# Fitting a nanobody to an aminoglycoside phosphotransferase family kinase

How does a binder grip a surface where small nonpolar side chains lie among charged ones and exposed backbone? Burying nonpolar groups helps, but polar groups that lose water need new partners. That is the problem at this helix-and-loop site on an aminoglycoside phosphotransferase (APT) family kinase protein from Actinomycetes. Every structure and outcome here is computed, not measured in a laboratory.

Target: MESTGDRLPHGYTNLTTSDGTTVTKRYTGPQVSERLTREAAILRAIGSVVPVPAVKHVGEDYLTMRHMPGTHGQEVLNPDTAAAVLAACGRVLARIHAVPAAVLPFERTPDMAALGRTSLVHGDFGPNNVLLDTGSREVTAVLDWEWAHLGRPVEDLAWCEWIVRMHHPDCIDALPHLHHGYGAQAPAWEQRRGAMLARIRELHDHCASETDPARIEAAHAGVTEWRRRHAITTNWRP

Starting nanobody: DVQLQESGGGLVQAGGSLRLSCAASGSIDSFTVMGWWRQAPGKEREFVARILDREIIKLADSVKGRFTISIDSAENTLALQMNRLKPEDTAVYYCFAWDGNEYWGQGTQVTVSS

This is the structural model for those sequences.
Amino acid sequence: MESTGDRLPHGYTNLTTSDGTTVTKRYTGPQVSERLTREAAILRAIGSVVPVPAVKHVGEDYLTMRHMPGTHGQEVLNPDTAAAVLAACGRVLARIHAVPAAVLPFERTPDMAALGRTSLVHGDFGPNNVLLDTGSREVTAVLDWEWAHLGRPVEDLAWCEWIVRMHHPDCIDALPHLHHGYGAQAPAWEQRRGAMLARIRELHDHCASETDPARIEAAHAGVTEWRRRHAITTNWRP
Amino acid sequence: DVQLQESGGGLVQAGGSLRLSCAASGSIDSFTVMGWWRQAPGKEREFVARILDREIIKLADSVKGRFTISIDSAENTLALQMNRLKPEDTAVYYCFAWDGNEYWGQGTQVTVSS
Repeated sequence: MESTGDRLPHGYTNLTTSDGTTVTKRYTGPQVSERLTREAAILRAIGSVVPVPAVKHVGEDYLTMRHMPGTHGQEVLNPDTAAAVLAACGRVLARIHAVPAAVLPFERTPDMAALGRTSLVHGDFGPNNVLLDTGSREVTAVLDWEWAHLGRPVEDLAWCEWIVRMHHPDCIDALPHLHHGYGAQAPAWEQRRGAMLARIRELHDHCASETDPARIEAAHAGVTEWRRRHAITTNWRP
Repeated sequence: DVQLQESGGGLVQAGGSLRLSCAASGSIDSFTVMGWWRQAPGKEREFVARILDREIIKLADSVKGRFTISIDSAENTLALQMNRLKPEDTAVYYCFAWDGNEYWGQGTQVTVSS
């Protein structure tokens, strides 16, 4: 289940249920078959190197997966734990970005390669989409791959930072641990902030493009909220 | 360490057929992704066909309807059946496999004459 604070549409609302051993994700919105098939293909391809739910069955509008143990990172994120949680996020993100493009269900174009968009990026990476073992603080699963694409590593690093700054401001001082776990120097602030703003614009535009009467009221609320978040993010300092 | 060896390449006239095979030194059932890529002279290596979890097939648009990818567990091989070949299919064809590590074959030449 997505948190109430993050339920404003930046994508489609999917229904997720669990019986304790199997998780069922039922897709809604346009292009269900394409979206479902792509997410399943990613989970199957990367499961040997990234902790992800194992796909059990691909239905017409639903996906069943192994229930993964652990607690959402945002539920255990506080000033005392933030260093360990963010370092673990960084470590798993390095594994994600190391997956070779050849195994992924994405088309590559020369234009994308020229822009450095050649790495697997999660597209919604943050403490809200990782499960942690409460004892060891290791990541036991990375969830919700619907936004995955070929892009630049800074997209995921910056979005994780955005989530912390926006929703966990008492943990901001721990952000360097994300990059320590990742194993590379943090990109420059302007690159990180630029990636945050670009993602916010993308989410704004996604909501603004909604035409289905069943989803349009939530999409209008999303347009307003992403505009507000863009203004807030624009004024942040490193 | 896993070794992949392609076979079945050669010279064929346009409109003809070839069947490529890729033999693996370990069990082929251990790979979550297998596939074929090709490289023509002066071009980058390009995707041809992929099979995920022995079930899910993706083909490049340029070969849909002409090429078929399959796994033969009894022979421990990945195959690419290539029909209605065109001169633009001329390339070195590489077998690819993934189990958390990348494995590439040495390639087999396919030449389609007009």

Numbering is sequential along each chain, with no antibody scheme. Each variant mutates the working design, the best nanobody so far, and is compared with it.

## 1. D53E

Tighter or looser binding after D53E?

Prediction: Looser. In the binder's CDR2, D53 packs against target R44 and forms a salt bridge with it. Glutamate keeps the charge but adds a methylene. The variant has no reliable modelled placement, so the cause is unclear, and D53 stays.

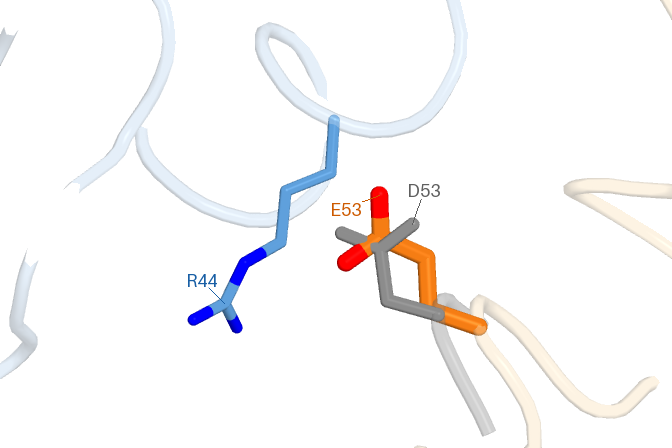
D53E beside target R44, with the old side chain gray, the new one orange and target residues blue. Only one of the repeated predictions is pictured each time, with dashes for its possible hydrogen bonds; the description keeps to bonds found in a majority of the models.

## 2. L52R

L52R: keep or toss, binding-wise?

Prediction: Toss; binding worsens. CDR2's L52 rests against target A41, R44 and A45. Arginine yields no convincing complex, plausibly because it brings a positive charge to a largely nonpolar patch beside R44.

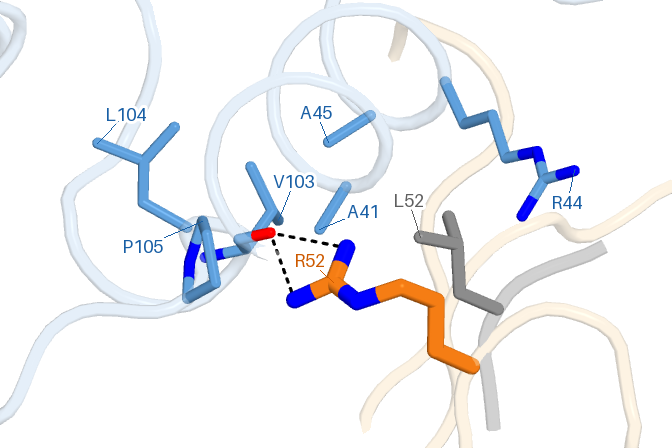
L52R with target A41, R44, A45 and V103 to P105.

## 3. T32R

Does the T32R variant hold the target as well as before?

Prediction: No, less well. CDR1's T32 only grazes target R44 and A45. The variant's placement is uncertain, though a long cation might crowd this helix or repel R44.

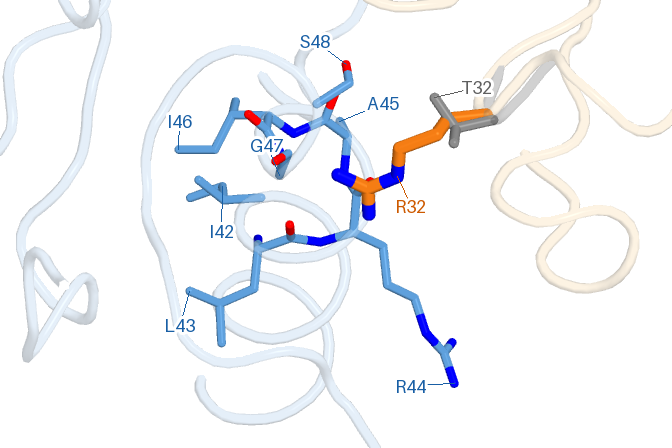
T32R, laid onto the earlier design's pose, near target R44 and A45.

## 4. L52F

Is it true that L52F and the working design bind about equally?

Prediction: True. Phenylalanine keeps target A41 and A45 and trades R44 for L104 and P105. Binder T32 gains a hydrogen bond to R44's backbone, and binder I56 gains packing on target A40 and A41. These added contacts bring no clear benefit, so L52 stays.

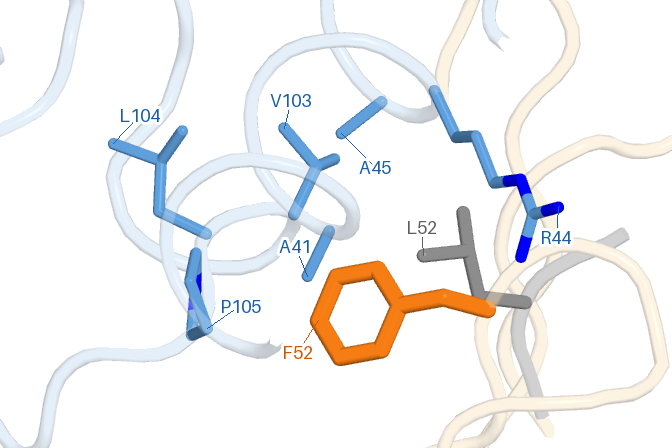
L52F among target A41, R44, A45, L104 and P105.

## 5. L52W

What binding outcome is expected from L52W?

Prediction: A large improvement, and W52 enters the working design. Tryptophan covers the same target residues as phenylalanine and also hydrogen-bonds to the backbone of V103. Binder T32 again bonds to R44's backbone, binder I56 gains target T37 and A40, and binder D61 no longer sits near the like-charged target E107. The indole NH, which leucine and phenylalanine lack, probably explains part of the advantage.

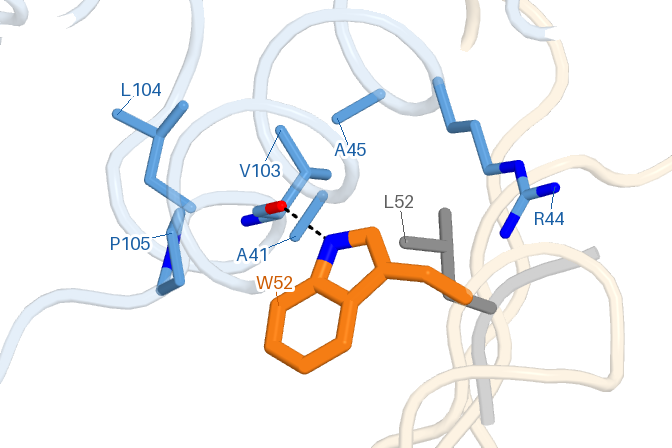
L52W with target A41, A45, V103, L104 and P105.

## 6. D53E

With W52 in place, does D53E tighten or loosen binding?

Prediction: It loosens it. Glutamate keeps both the packing and the salt bridge with target R44. In CDR3, D99 gains a backbone hydrogen bond to target S48, while F96 loses target A102. These shifts do not clearly explain the decline, and D53 stays.

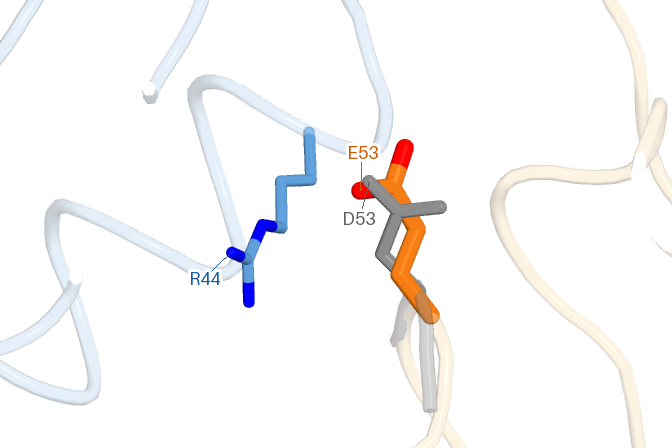
D53E next to target R44.

## 7. F96I

For binding, is F96I one to keep or toss?

Prediction: Toss; binding worsens sharply. CDR3's F96 lies against target A102 and V103, and the variant finds no dependable placement. Isoleucine is also nonpolar, but its branch close to the backbone may fit poorly here.

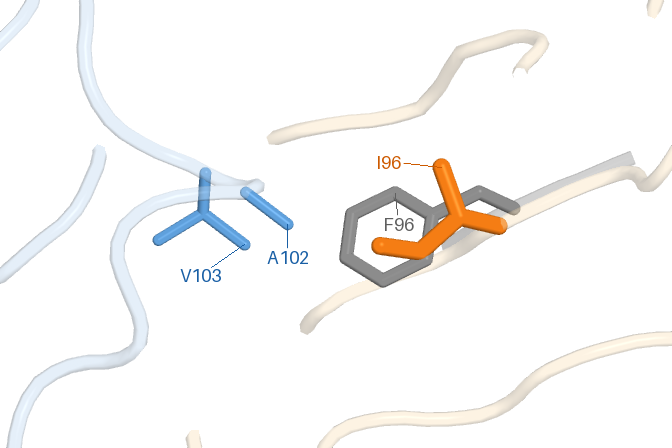
F96I by target A102 and V103.

## 8. R50S

Does the nanobody hold on as well after R50S?

Prediction: No, far less well. CDR2's R50 donates hydrogen bonds to the backbone of target A102 and L104. Serine is probably too short to reach those carbonyls, and no trustworthy complex emerges.

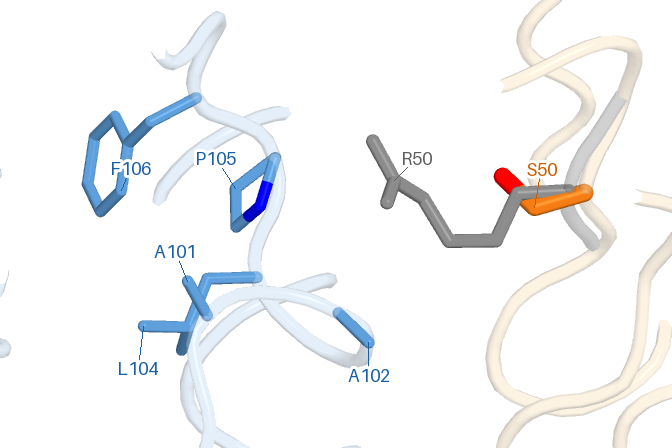
R50S, laid onto the earlier design's pose, near target A102 and L104.

## 9. I56F

True or false: I56F leaves binding about the same?

Prediction: False; the variant binds much worse. CDR2's I56 nestles against target T37, A40 and A41. A rigid ring may suit this helix face poorly, although the variant's placement is too uncertain to tell.

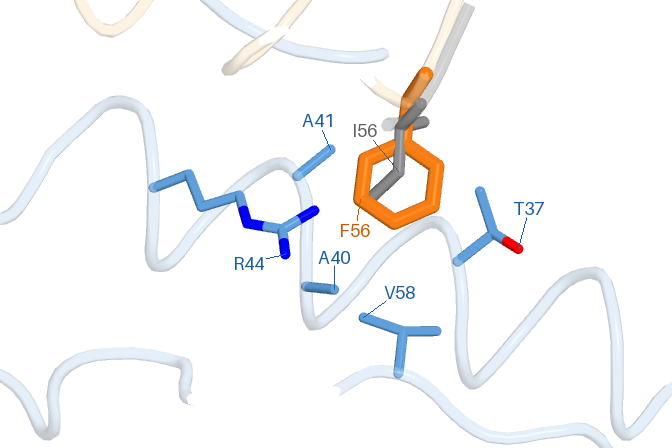
I56F with target T37, A40, A41, R44 and V58.

## 10. E55D

How is E55D expected to compare with the working design?

Prediction: Binding likely improves, and D55 is carried forward. Both acids form a salt bridge from CDR2 to target R44, so the contacts alone do not explain the gain. The shorter aspartate may give up less flexibility on pairing.

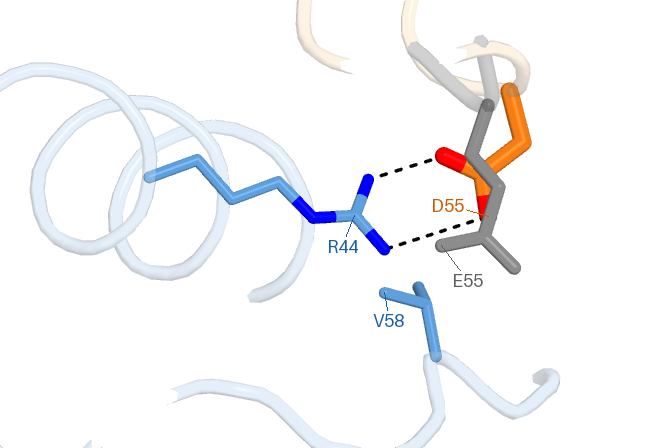
E55D near target R44 and V58.

## 11. I56T

Is binding tighter or looser with I56T?

Prediction: Much looser, so I56 stays. Threonine still touches target T37 and adds a hydrogen bond to R44, but loses A40 and A41. The polar bond apparently cannot replace nonpolar cover over the two alanines.

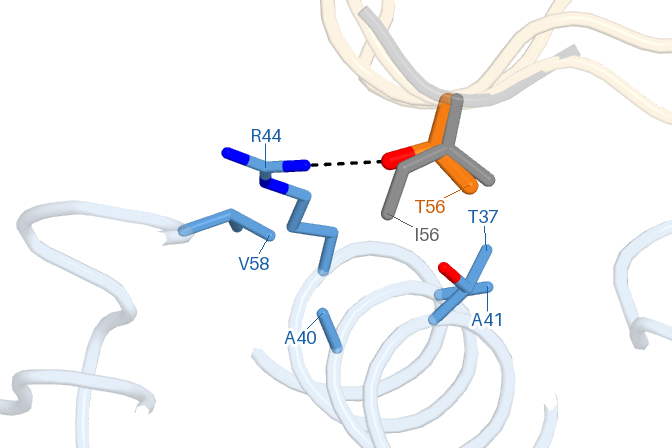
I56T beside target T37, A40, A41 and R44.

## 12. D53E

Now that D55 is present, should D53E be kept or tossed?

Prediction: Either; binding is essentially unaffected. Both acids pack on target R44 and pair with its charge. The earlier penalty is absent, suggesting that tolerance for the extra length depends on neighbouring residues. D53 remains.

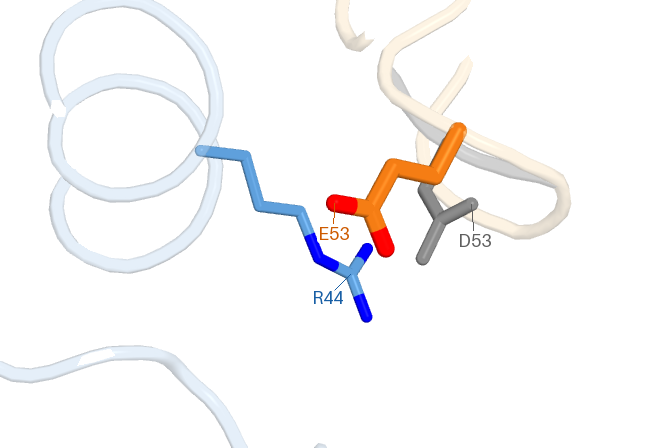
D53E alongside target R44.

## 13. D53I

Is the hold on the target as good with D53I?

Prediction: No, it is far weaker, and the mutation is dropped. Isoleucine still packs against target R44 but cannot form the salt bridge, and binder D61 again approaches target E107. Charge seems to matter here beyond what packing supplies.

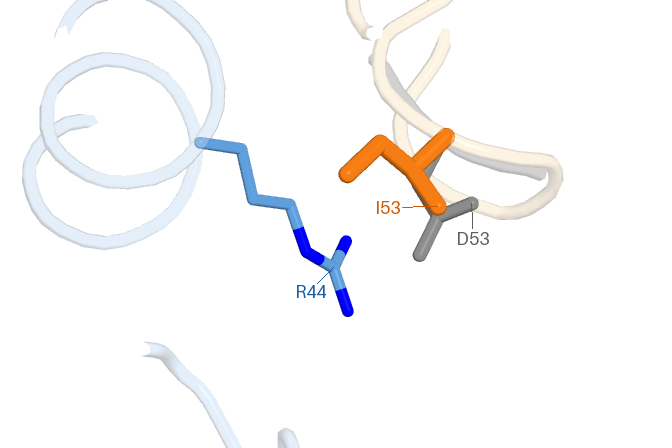
D53I against target R44.

## 14. F96L

Is it true that F96L binds about as well as the working design?

Prediction: False; it binds better, and L96 is adopted. Leucine keeps target A102 but gives up V103, so added contact is not the explanation. It branches farther from the backbone than isoleucine and is smaller than phenylalanine, which may ease the fit.

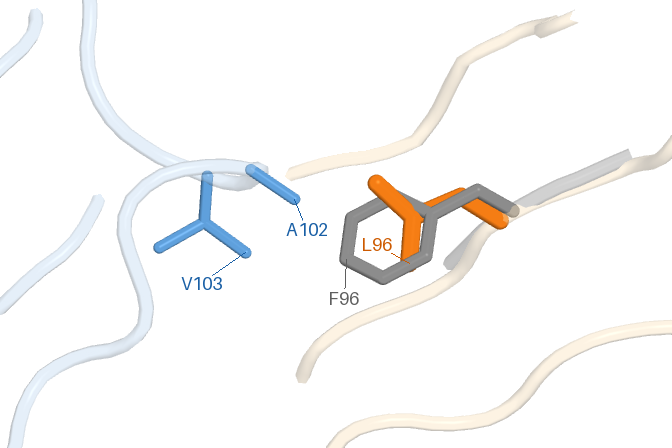
F96L near target A102 and V103.

## 15. I56F

With D55 and L96 in place, what is expected of I56F?

Prediction: Binding is likely much impaired, so I56 is retained. Isoleucine here contacts target A40, A41 and R44; phenylalanine keeps these and adds T37 and V58. Touching more residues does not ensure a better fit, and the contacts leave this loss unexplained.

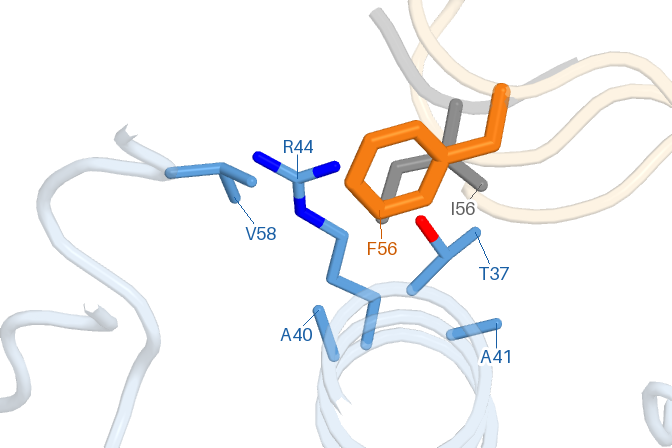
I56F among target T37, A40, A41, R44 and V58.

## 16. K58Y

Does K58Y make binding tighter or looser?

Prediction: Far looser, so K58 stays. This CDR2 lysine only brushes target E107, and tyrosine makes no lasting contact with the target. So slight a contact hardly explains the drop, though longer-range attraction to E107 may be lost.

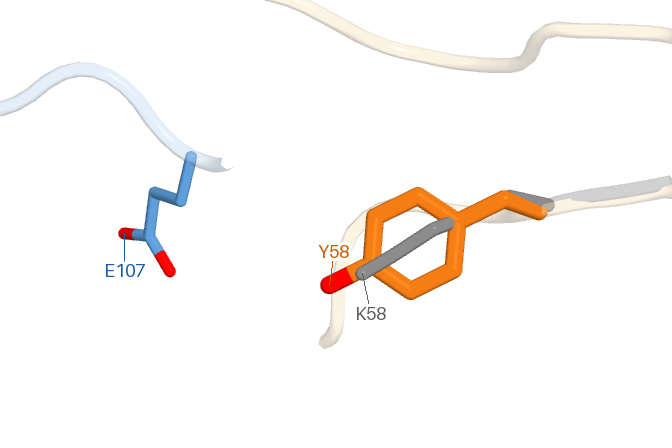
K58Y near target E107.

## The resulting design

The best design overall carries L52W+E55D+F96L. Its interface is modelled with confidence, and it is predicted to bind far better than the starting nanobody.

Final sequence: DVQLQESGGGLVQAGGSLRLSCAASGSIDSFTVMGWWRQAPGKEREFVARIWDRDIIKLADSVKGRFTISIDSAENTLALQMNRLKPEDTAVYYCLAWDGNEYWGQGTQVTVSS

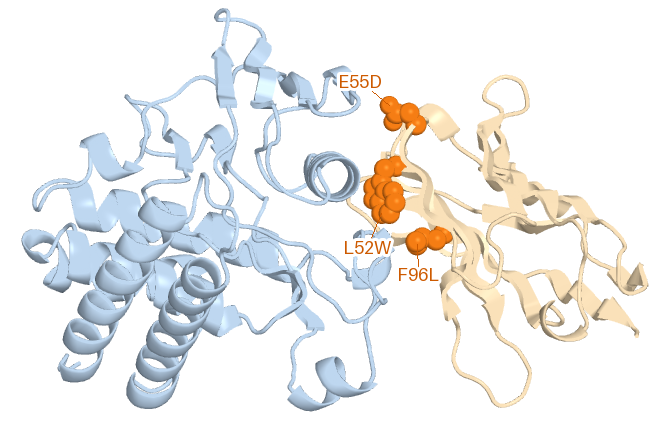
The whole final complex, with the target pale blue, the binder pale orange and the side chains that differ from the start as orange spheres.

## What this target wants

The predictions favor a CDR2 that links the target's helix to its nearby loop. Tryptophan at binder position 52 spans A41, R44, A45, L104 and P105 while bonding to V103's backbone. Binder R50 supplies a long donor for the backbone of A102 and L104, and a salt bridge to E107. Acids at binder positions 53 and 55 pair with target R44, with aspartate preferred at 55 and at least as good as glutamate at 53. Isoleucine suits binder position 56, over target A40 and A41, and leucine suits 96, against target A102.

Binder W98, never varied, also covers target V49, P100 and V103 and bonds to A45's backbone.

In the binder, the predictions argue against arginine at 32 or 52, serine at 50, loss of the charge at 53, phenylalanine or threonine at 56, tyrosine at 58 and isoleucine at 96.